The target was a PadR family transcriptional regulator from Dermacoccaceae, possibly a single domain of it.

Target sequence: MPSSHRSETASPSISTAGLGVLGVVSEGRTHGFAVAVLFATDGELGRVWRIPRPVVYREISRLTDAGLVRSVGVETDGPGPDRTLVEATAAGRRRLHRWLDEPVLRPREARSALLLKLALLDRSDRDATALIAAQRDVFTDRLAGLRAAVQSTDPGSFEHTLALWRVSSTQAILDFLTAITER

Starting minibinder: EFRIKSPEQARREYREVIANPEAAQDLIEFVAHYIDENADEERALSDEQLMAIFLQALADVVGYRRLMAQQ

A model of the two together, with the target as the first chain:
């Protein structure tokens, strides 16, 4: 006897690895092995951010459970195990595009999620201008606060040294974003 | 999908994983990946964060190997 609870459910959070995998699956029908090759140490995306093969398969399973990816057949050619073909759903593509438009909030994410977004946009020949502009705004605002911390700490203190480190590292990311927008 | 619900279950699953060299290698890969995802150049991960990473990785290796056994 079915009984459904009306419930308001929050969207489950999707890891950066999951969004990277969704990005590749959104490019066209594929399977876990092909995705894993791209994210391997020497793969095109793995040089940006490596994802171990078991993690790729787990993320495909999670994306499928969330309705962002679906199975569309089984490829039986060649040696090795049969390969489940998957593709992104409309919901999956909307979720991906929302994430690709979002700047990262913390400088430590620049080496991971931001570079991954830029790589995925490049692979699909999509314009990165809006993302880069949003990213510059976030880090420009953050830098203003970090510079205020430099001014408010004792120059002889370790707190001042940390503030200088944070200013310098955040400025380096802004310089990178400027360099990639050059004409 | 697969969850570790108690310390006793964690010990049983860990024992089975480390007895199989391929599963043990997969566990290492999940742990390394979650450490890298949570890396902070300015702070080390706390003991609580490391334990949470380990338990998540253990659950994921069990789930991954069950998925592979179905293929």
């Amino acid at each position: 006897m079915p009984s459904s609870h009306r419930s308001e459910t929050a969207s489950p959070s999707i890891s950066t690895a999951g969004l990277g995998v969704l990005g590749v699956v959104s490019e066209g029908r594929t399977h876990g092995f092909a995705v894993a090759v791209l994210f391997a140490t020497d793969g095109e995306l793995g040089r940006v951010w490596r994802i171990p093969r078991p993690v790729v398969y787990r993320e495909i399973s999670r994306l499928t459970d969330a309705g962002l990816v679906r199975s569309v057949g089984v490829e039986t050619d060649g040696p090795g195990p049969d390969r489940t073909l998957v593709e992104a759903t409309a919901a999956g593509r909307r979720r991906l595009h929302r994430w690709l438009d979002e700047p990262v909030l913390r400088p430590r994410e620049a080496r991971s999620a931001l570079l991954l977004k830029l790589a995925l946009l490049d692979r699909s020949d999509r314009d990165a201008t809006a993302l880069i502009a949003a990213q510059r705004d976030v880090f420009t605002d953050r830098l203003a606060g970090l510079r205020a911390a430099v001014q408010s700490t004792d120059p002889g203190s370790f707190e001042h040294t940390l503030a200088l480190w944070r200013v310098s590292s955040t400025q380096a990311i802004l310089d990178f974003l400027t360099a990639i927008t050059e004409r | 999908e697969f969850r570790i619900k108690s310390p006793e279950q964690a010990r049983r699953e860990y024992r089975e994983v480390i007895a199989n060299p391929e599963a043990a290698q997969d566990l290492i890969e999940f742990v390394a990946h979650y450490i890298d995802e949570n890396a902070d150049e300015e702070r080390a991960l706390s003991d609580e964060q490391l334990m949470a990473i380990f338990l998540q990785a253990l659950a994921d290796v069990v789930g991954y190997r069950r998925l592979m056994a179905q293929q």

All structures and binding effects described here were predicted by a model, and experiments might show something different.

## Variant 1

The binder mutations p.Glu1Met + p.Glu42Met were predicted to be neutral. At these loop positions, Glu1 had sat near the like charge of target Asp65, while Glu42 had formed a salt bridge with target Arg166. Neither methionine made a lasting contact, so relief of the repulsion may have offset the lost attraction. The starting design remained the current lead.

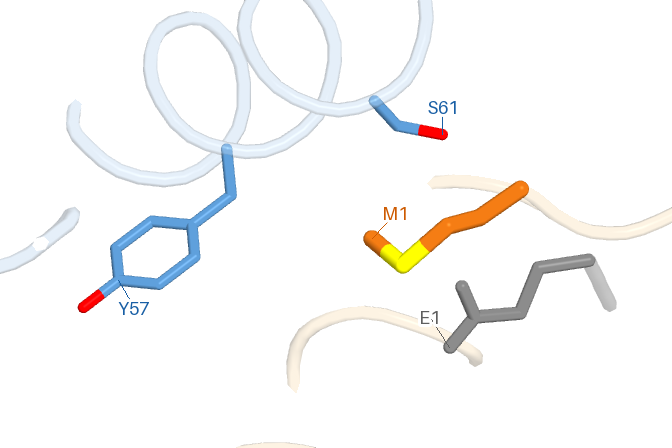
The p.Glu1Met site, with the old binder laid onto the new pose, the old side chain gray, the new one orange, and target Tyr57 and Ser61 blue. Dashes in these pictures mark polar contacts in a single prediction; the description keeps to bonds found in a majority of the models.

## Variant 2

With p.Tyr34Gly + p.Glu37Tyr in helix 2, the design was predicted to bind worse. Tyr34 had grazed target Arg58, and Glu37 had rested against target Trp49. The variant could not be placed reliably on the target, leaving its contacts unknown. Glycine tends to destabilize helices, which may have contributed.

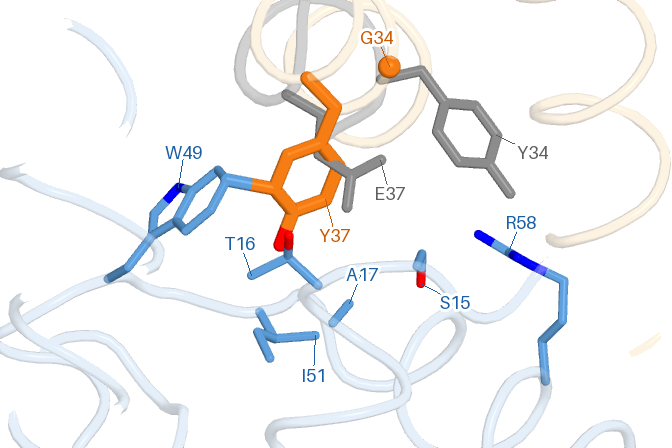
The p.Tyr34Gly + p.Glu37Tyr sites, with target Ser15, Thr16, Ala17, Trp49, Ile51 and Arg58.

## Variant 3

In helix 3, p.Asp60Lys + p.Leu67Met was predicted to be deleterious. Asp60 had formed salt bridges with target Arg58 and Arg62, whereas Leu67 had only brushed target Tyr57. No dependable binding arrangement emerged, but a positive lysine facing those arginines would plausibly be repelled.

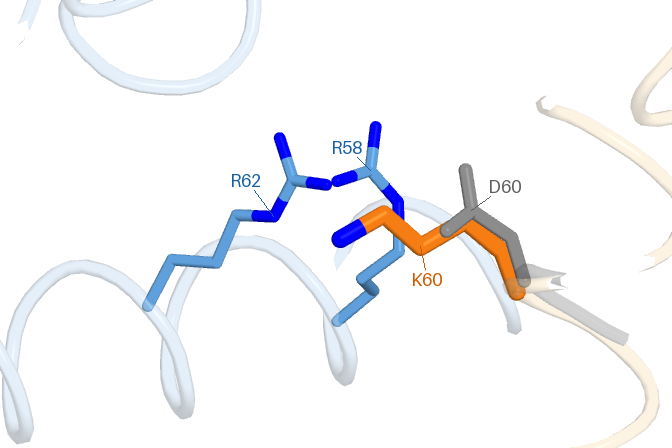
The p.Asp60Lys site with target Arg58 and Arg62, the variant laid onto the earlier design's pose.

## Variant 4

The pair p.Glu16Lys + p.Phe30Ser was predicted to boost binding greatly, and this variant became the current lead. Position 16, in helix 1, made no stable target contact before or after. In helix 2, Phe30 had pressed against target Pro54, Val55 and Arg58, while Ser30 only skimmed target Pro52, Pro54 and Val55.

Binder Glu22 and Asp26 gained salt bridges with target Arg53, and binder Tyr34 settled against target Val55, although binder Asp60 lost its bridge to target Arg62. Removing the bulky ring may have let helix 2 seat better, but the mutations were not tested separately.

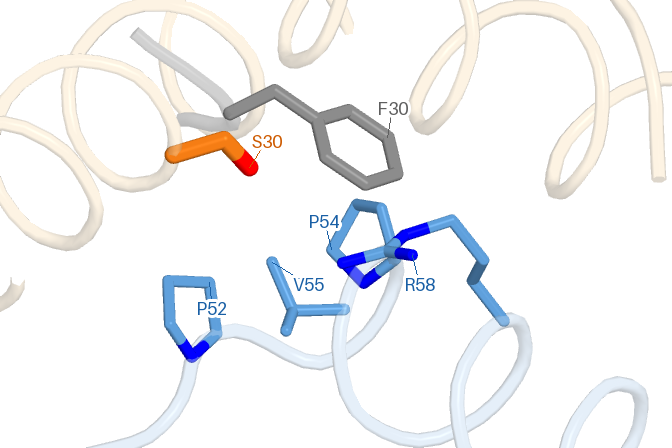
The p.Phe30Ser site, with target Pro52, Pro54, Val55 and Arg58.

## Variant 5

Adding p.Ser30Ala + p.Glu42Pro to the current lead was predicted to diminish binding. Ala30 still lightly touched target Pro52 and Val55, while Pro42 lost the faint contact that Glu42 had by then made with target Arg142. Hydrogen bonds from binder Tyr34 to target Arg58 and from binder Asp36 to target Trp49 disappeared. Proline may have constrained the loop unfavorably, or the serine hydroxyl may have mattered.

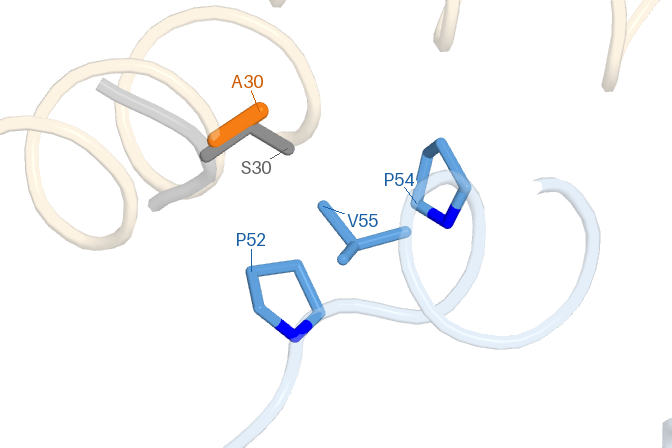
The p.Ser30Ala site, with target Pro52, Pro54 and Val55.

## Variant 6

Together, p.Asp36Glu + p.Asp60Glu were predicted to be severely damaging. Asp36, in helix 2, had hydrogen-bonded to target Trp49 and held target Arg108 through a salt bridge and a backbone hydrogen bond; Glu36 scarcely reached that arginine. Glu60 still lay against target Arg58 but lost the salt bridge and the packing against target Pro54. Since both mutations preserved charge, the extra methylene groups probably put the carboxylates out of position.

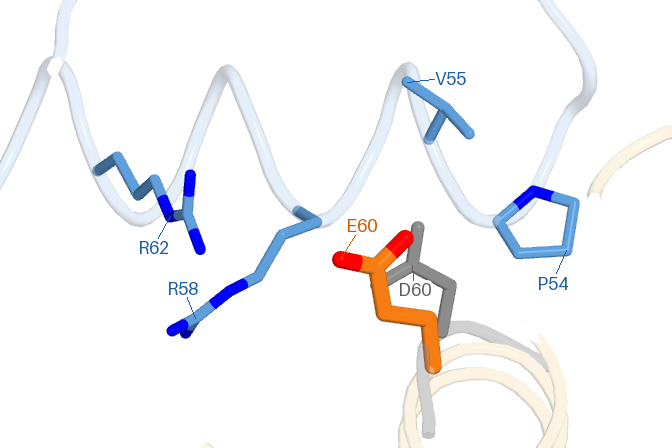
The p.Asp60Glu site, with target Pro54, Val55, Arg58 and Arg62.

## Variant 7

The variant carrying p.Glu29Ile + p.Gln71Tyr was predicted to bind worse. In helix 2, Ile29 retained packing against target Arg50 and Pro52 but could not keep the salt bridge to that arginine. At the binder's C-terminus, Tyr71 contacted target Asp82 as well as Pro81. The added packing apparently did not make up for the lost charge pair and for binder Tyr34 and Gln56 losing interactions with target Arg58.

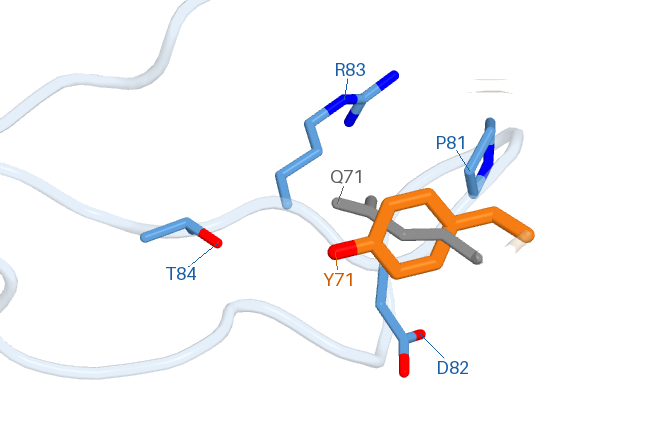
The p.Gln71Tyr site, with target Pro81, Asp82, Arg83 and Thr84.

## Variant 8

The combination p.Tyr34Leu + p.Glu42Asp was predicted to be beneficial and was carried forward into the current lead. Leu34 gave up tyrosine's packing against target Val55 and its hydrogen bond to target Arg58, which it merely brushed. Asp42, however, formed a salt bridge with target Arg166, and neighboring binder Glu41 gained packing against target Pro107 and a hydrogen bond to the backbone of target Arg108. A better-seated loop was a plausible explanation, though neither mutation could be credited alone.

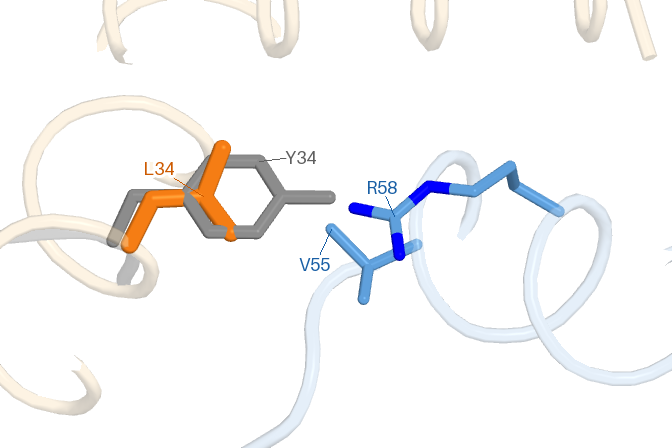
The p.Tyr34Leu site, with target Val55 and Arg58.

## Variant 9

Introducing p.Asp26Asn + p.Asp40Glu was predicted to be tolerated, with no clear change, so the current lead stood. Asn26, in helix 2, stayed against target Pro54 but lost the salt bridge to target Arg53, as did binder Glu22. Loop position 40 touched the target only lightly with either side chain. These bridges thus appeared dispensable in this setting.

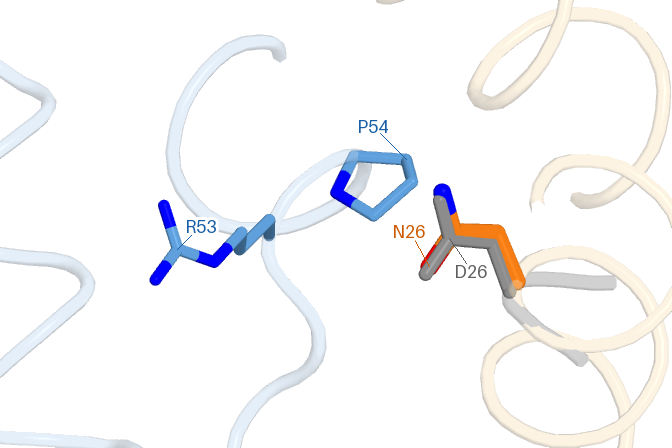
The p.Asp26Asn site, with target Arg53 and Pro54.

## Variant 10

The mutations p.Glu1Lys + p.Asp36Glu were predicted to diminish binding. In the current lead, Glu1 lay against target Arg58 and Arg62, formed a salt bridge with the latter, and hydrogen-bonded through its backbone to target Ser61. Lys1 only grazed that serine. Glu36 made a backbone hydrogen bond to target Arg108 but lost aspartate's salt bridges to target Arg108 and Arg111 and its hydrogen bond to target Trp49. Either set of losses could have been responsible.

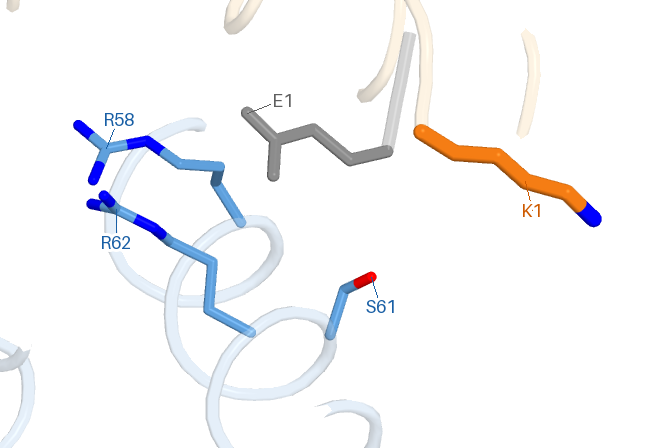
The p.Glu1Lys site, with target Arg58, Ser61 and Arg62.

## Variant 11

A deleterious effect was predicted for p.Ser30Glu + p.Ala39Glu. Both residues gained interactions: Glu30 packed against target Pro54 and Val55, and loop residue Glu39 formed a salt bridge with target Arg108. Yet binder Glu22, Asp26 and Glu29 lost contacts with target Arg53, Pro54 and Pro52, respectively. Like phenylalanine before it, the larger residue at position 30 may have held helix 2 away from the target.

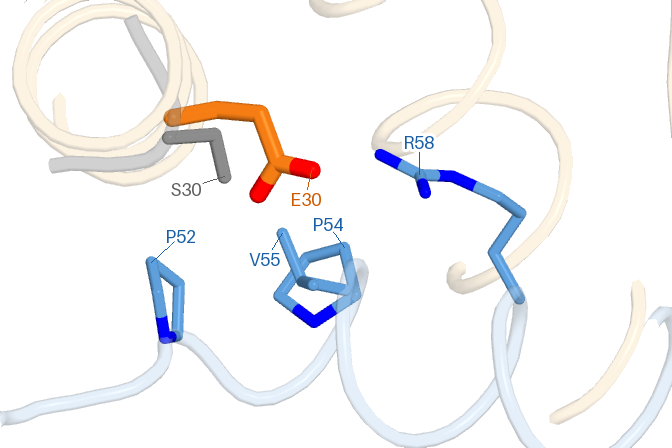
The p.Ser30Glu site, with target Pro52, Pro54, Val55 and Arg58.

## Variant 12

With p.Asp42Ser + p.Val61Ile, the design was predicted to bind worse. Ser42 lost the salt bridge to target Arg166, while Ile61, in helix 3, met target Pro54 as valine had. Binder Glu29 and Ala39 also lost packing. Because losing the bridge had been tolerated in variant 1, its value may depend on context, or the bulkier isoleucine may have disturbed the fit.

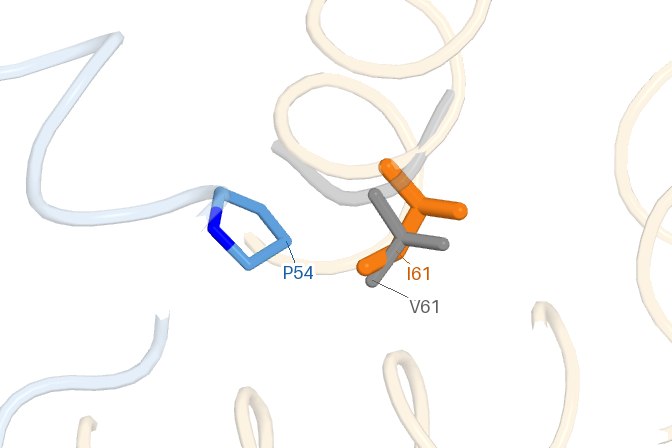
The p.Val61Ile site, with target Pro54.

## Variant 13

The pair p.Glu41Ile + p.Asp60Asn was predicted to be strongly deleterious. Glu41 had tied the binder's loop to target Pro107 and Arg108 and formed a salt bridge with target Arg142; Ile41 kept none of this. Asn60 preserved its packing but exchanged the salt bridge to target Arg58 for a hydrogen bond. Removing negative charges that faced arginines was the likely cost.

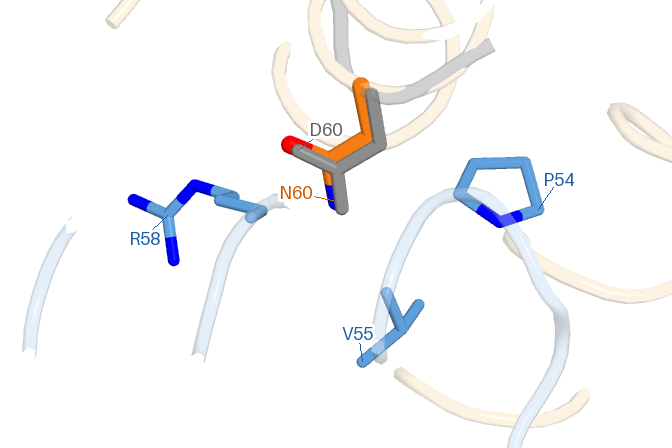
The p.Asp60Asn site, with target Pro54, Val55 and Arg58.

## Variant 14

Combining p.Glu1Gln + p.Tyr64Ser was predicted to diminish binding sharply. Gln1 lost the salt bridge to target Arg62 and only skimmed target Ser61. In helix 3, Tyr64 had covered target Arg53, Pro54 and Tyr57, but Ser64 no longer packed against the arginine. Binder His33, Asp36 and Glu37 also lost hydrogen bonds, suggesting that the disturbance spread to helix 2.

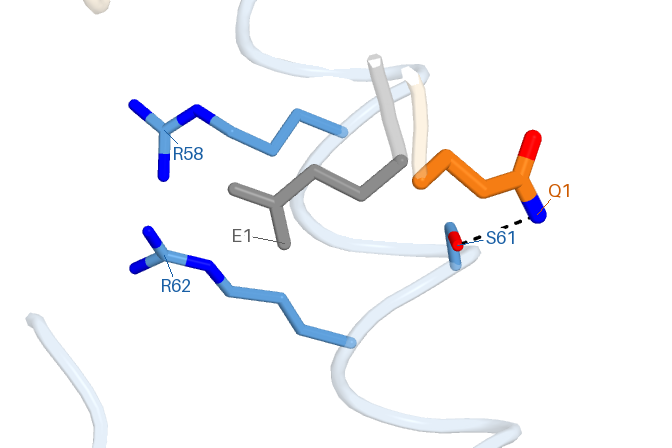
The p.Glu1Gln site, with target Arg58, Ser61 and Arg62.

## Variant 15

The effect of p.Tyr64Phe + p.Gln71Lys was predicted to be neutral, and the current lead was retained. Phe64 kept the packing against target Arg53, Pro54 and Tyr57, suggesting that the ring mattered more than the hydroxyl. Gln71 had rested on target Pro81 and hydrogen-bonded to the backbone of target Asp82; Lys71 only brushed that loop, at little apparent cost.

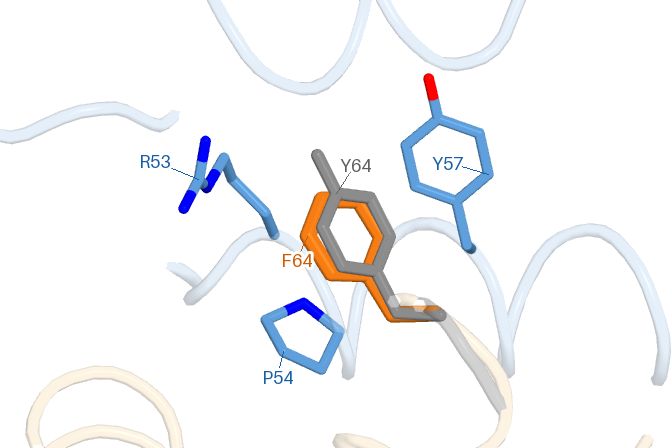
The p.Tyr64Phe site, with target Arg53, Pro54 and Tyr57.

## What the predictions favored

The best design was variant 8, which carried p.Glu16Lys + p.Phe30Ser + p.Tyr34Leu + p.Glu42Asp and was predicted to bind far better than the starting design, with a confidently modelled interface.

Final sequence: EFRIKSPEQARREYRKVIANPEAAQDLIESVAHLIDENADEDRALSDEQLMAIFLQALADVVGYRRLMAQQ

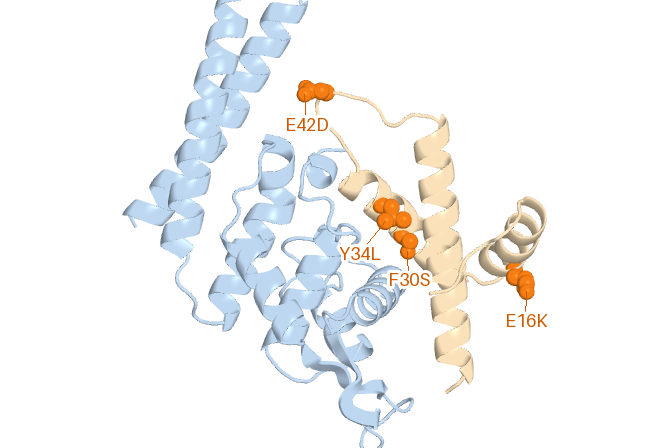
The whole final complex, with the target pale blue, the binder pale orange, and side chains that differ from the start as orange spheres.

The predictions favored well-placed acidic side chains against this arginine-rich surface. Binder Glu1, Glu29 and Asp60 paired with target Arg62, Arg50 and Arg58, respectively. Binder Asp36 engaged target Arg108 and Arg111, while binder Glu41 and Asp42 reached target Arg142 and Arg166. Length seemed to matter along with charge, with aspartate preferred at positions 36 and 60.

Along the target stretch from Trp49 to Tyr57, the favored binder offered a small serine at position 30 and an aromatic ring at 64, supported by packing from its His33, Glu37, Val61, Leu67 and Met68. The predictions argued against bulk at binder position 30, glycine at 34, proline at 42, and neutralizing or reversing the paired acids at 1, 29, 41 and 60. Because every variant combined mutations, these preferences for individual positions remained inferences.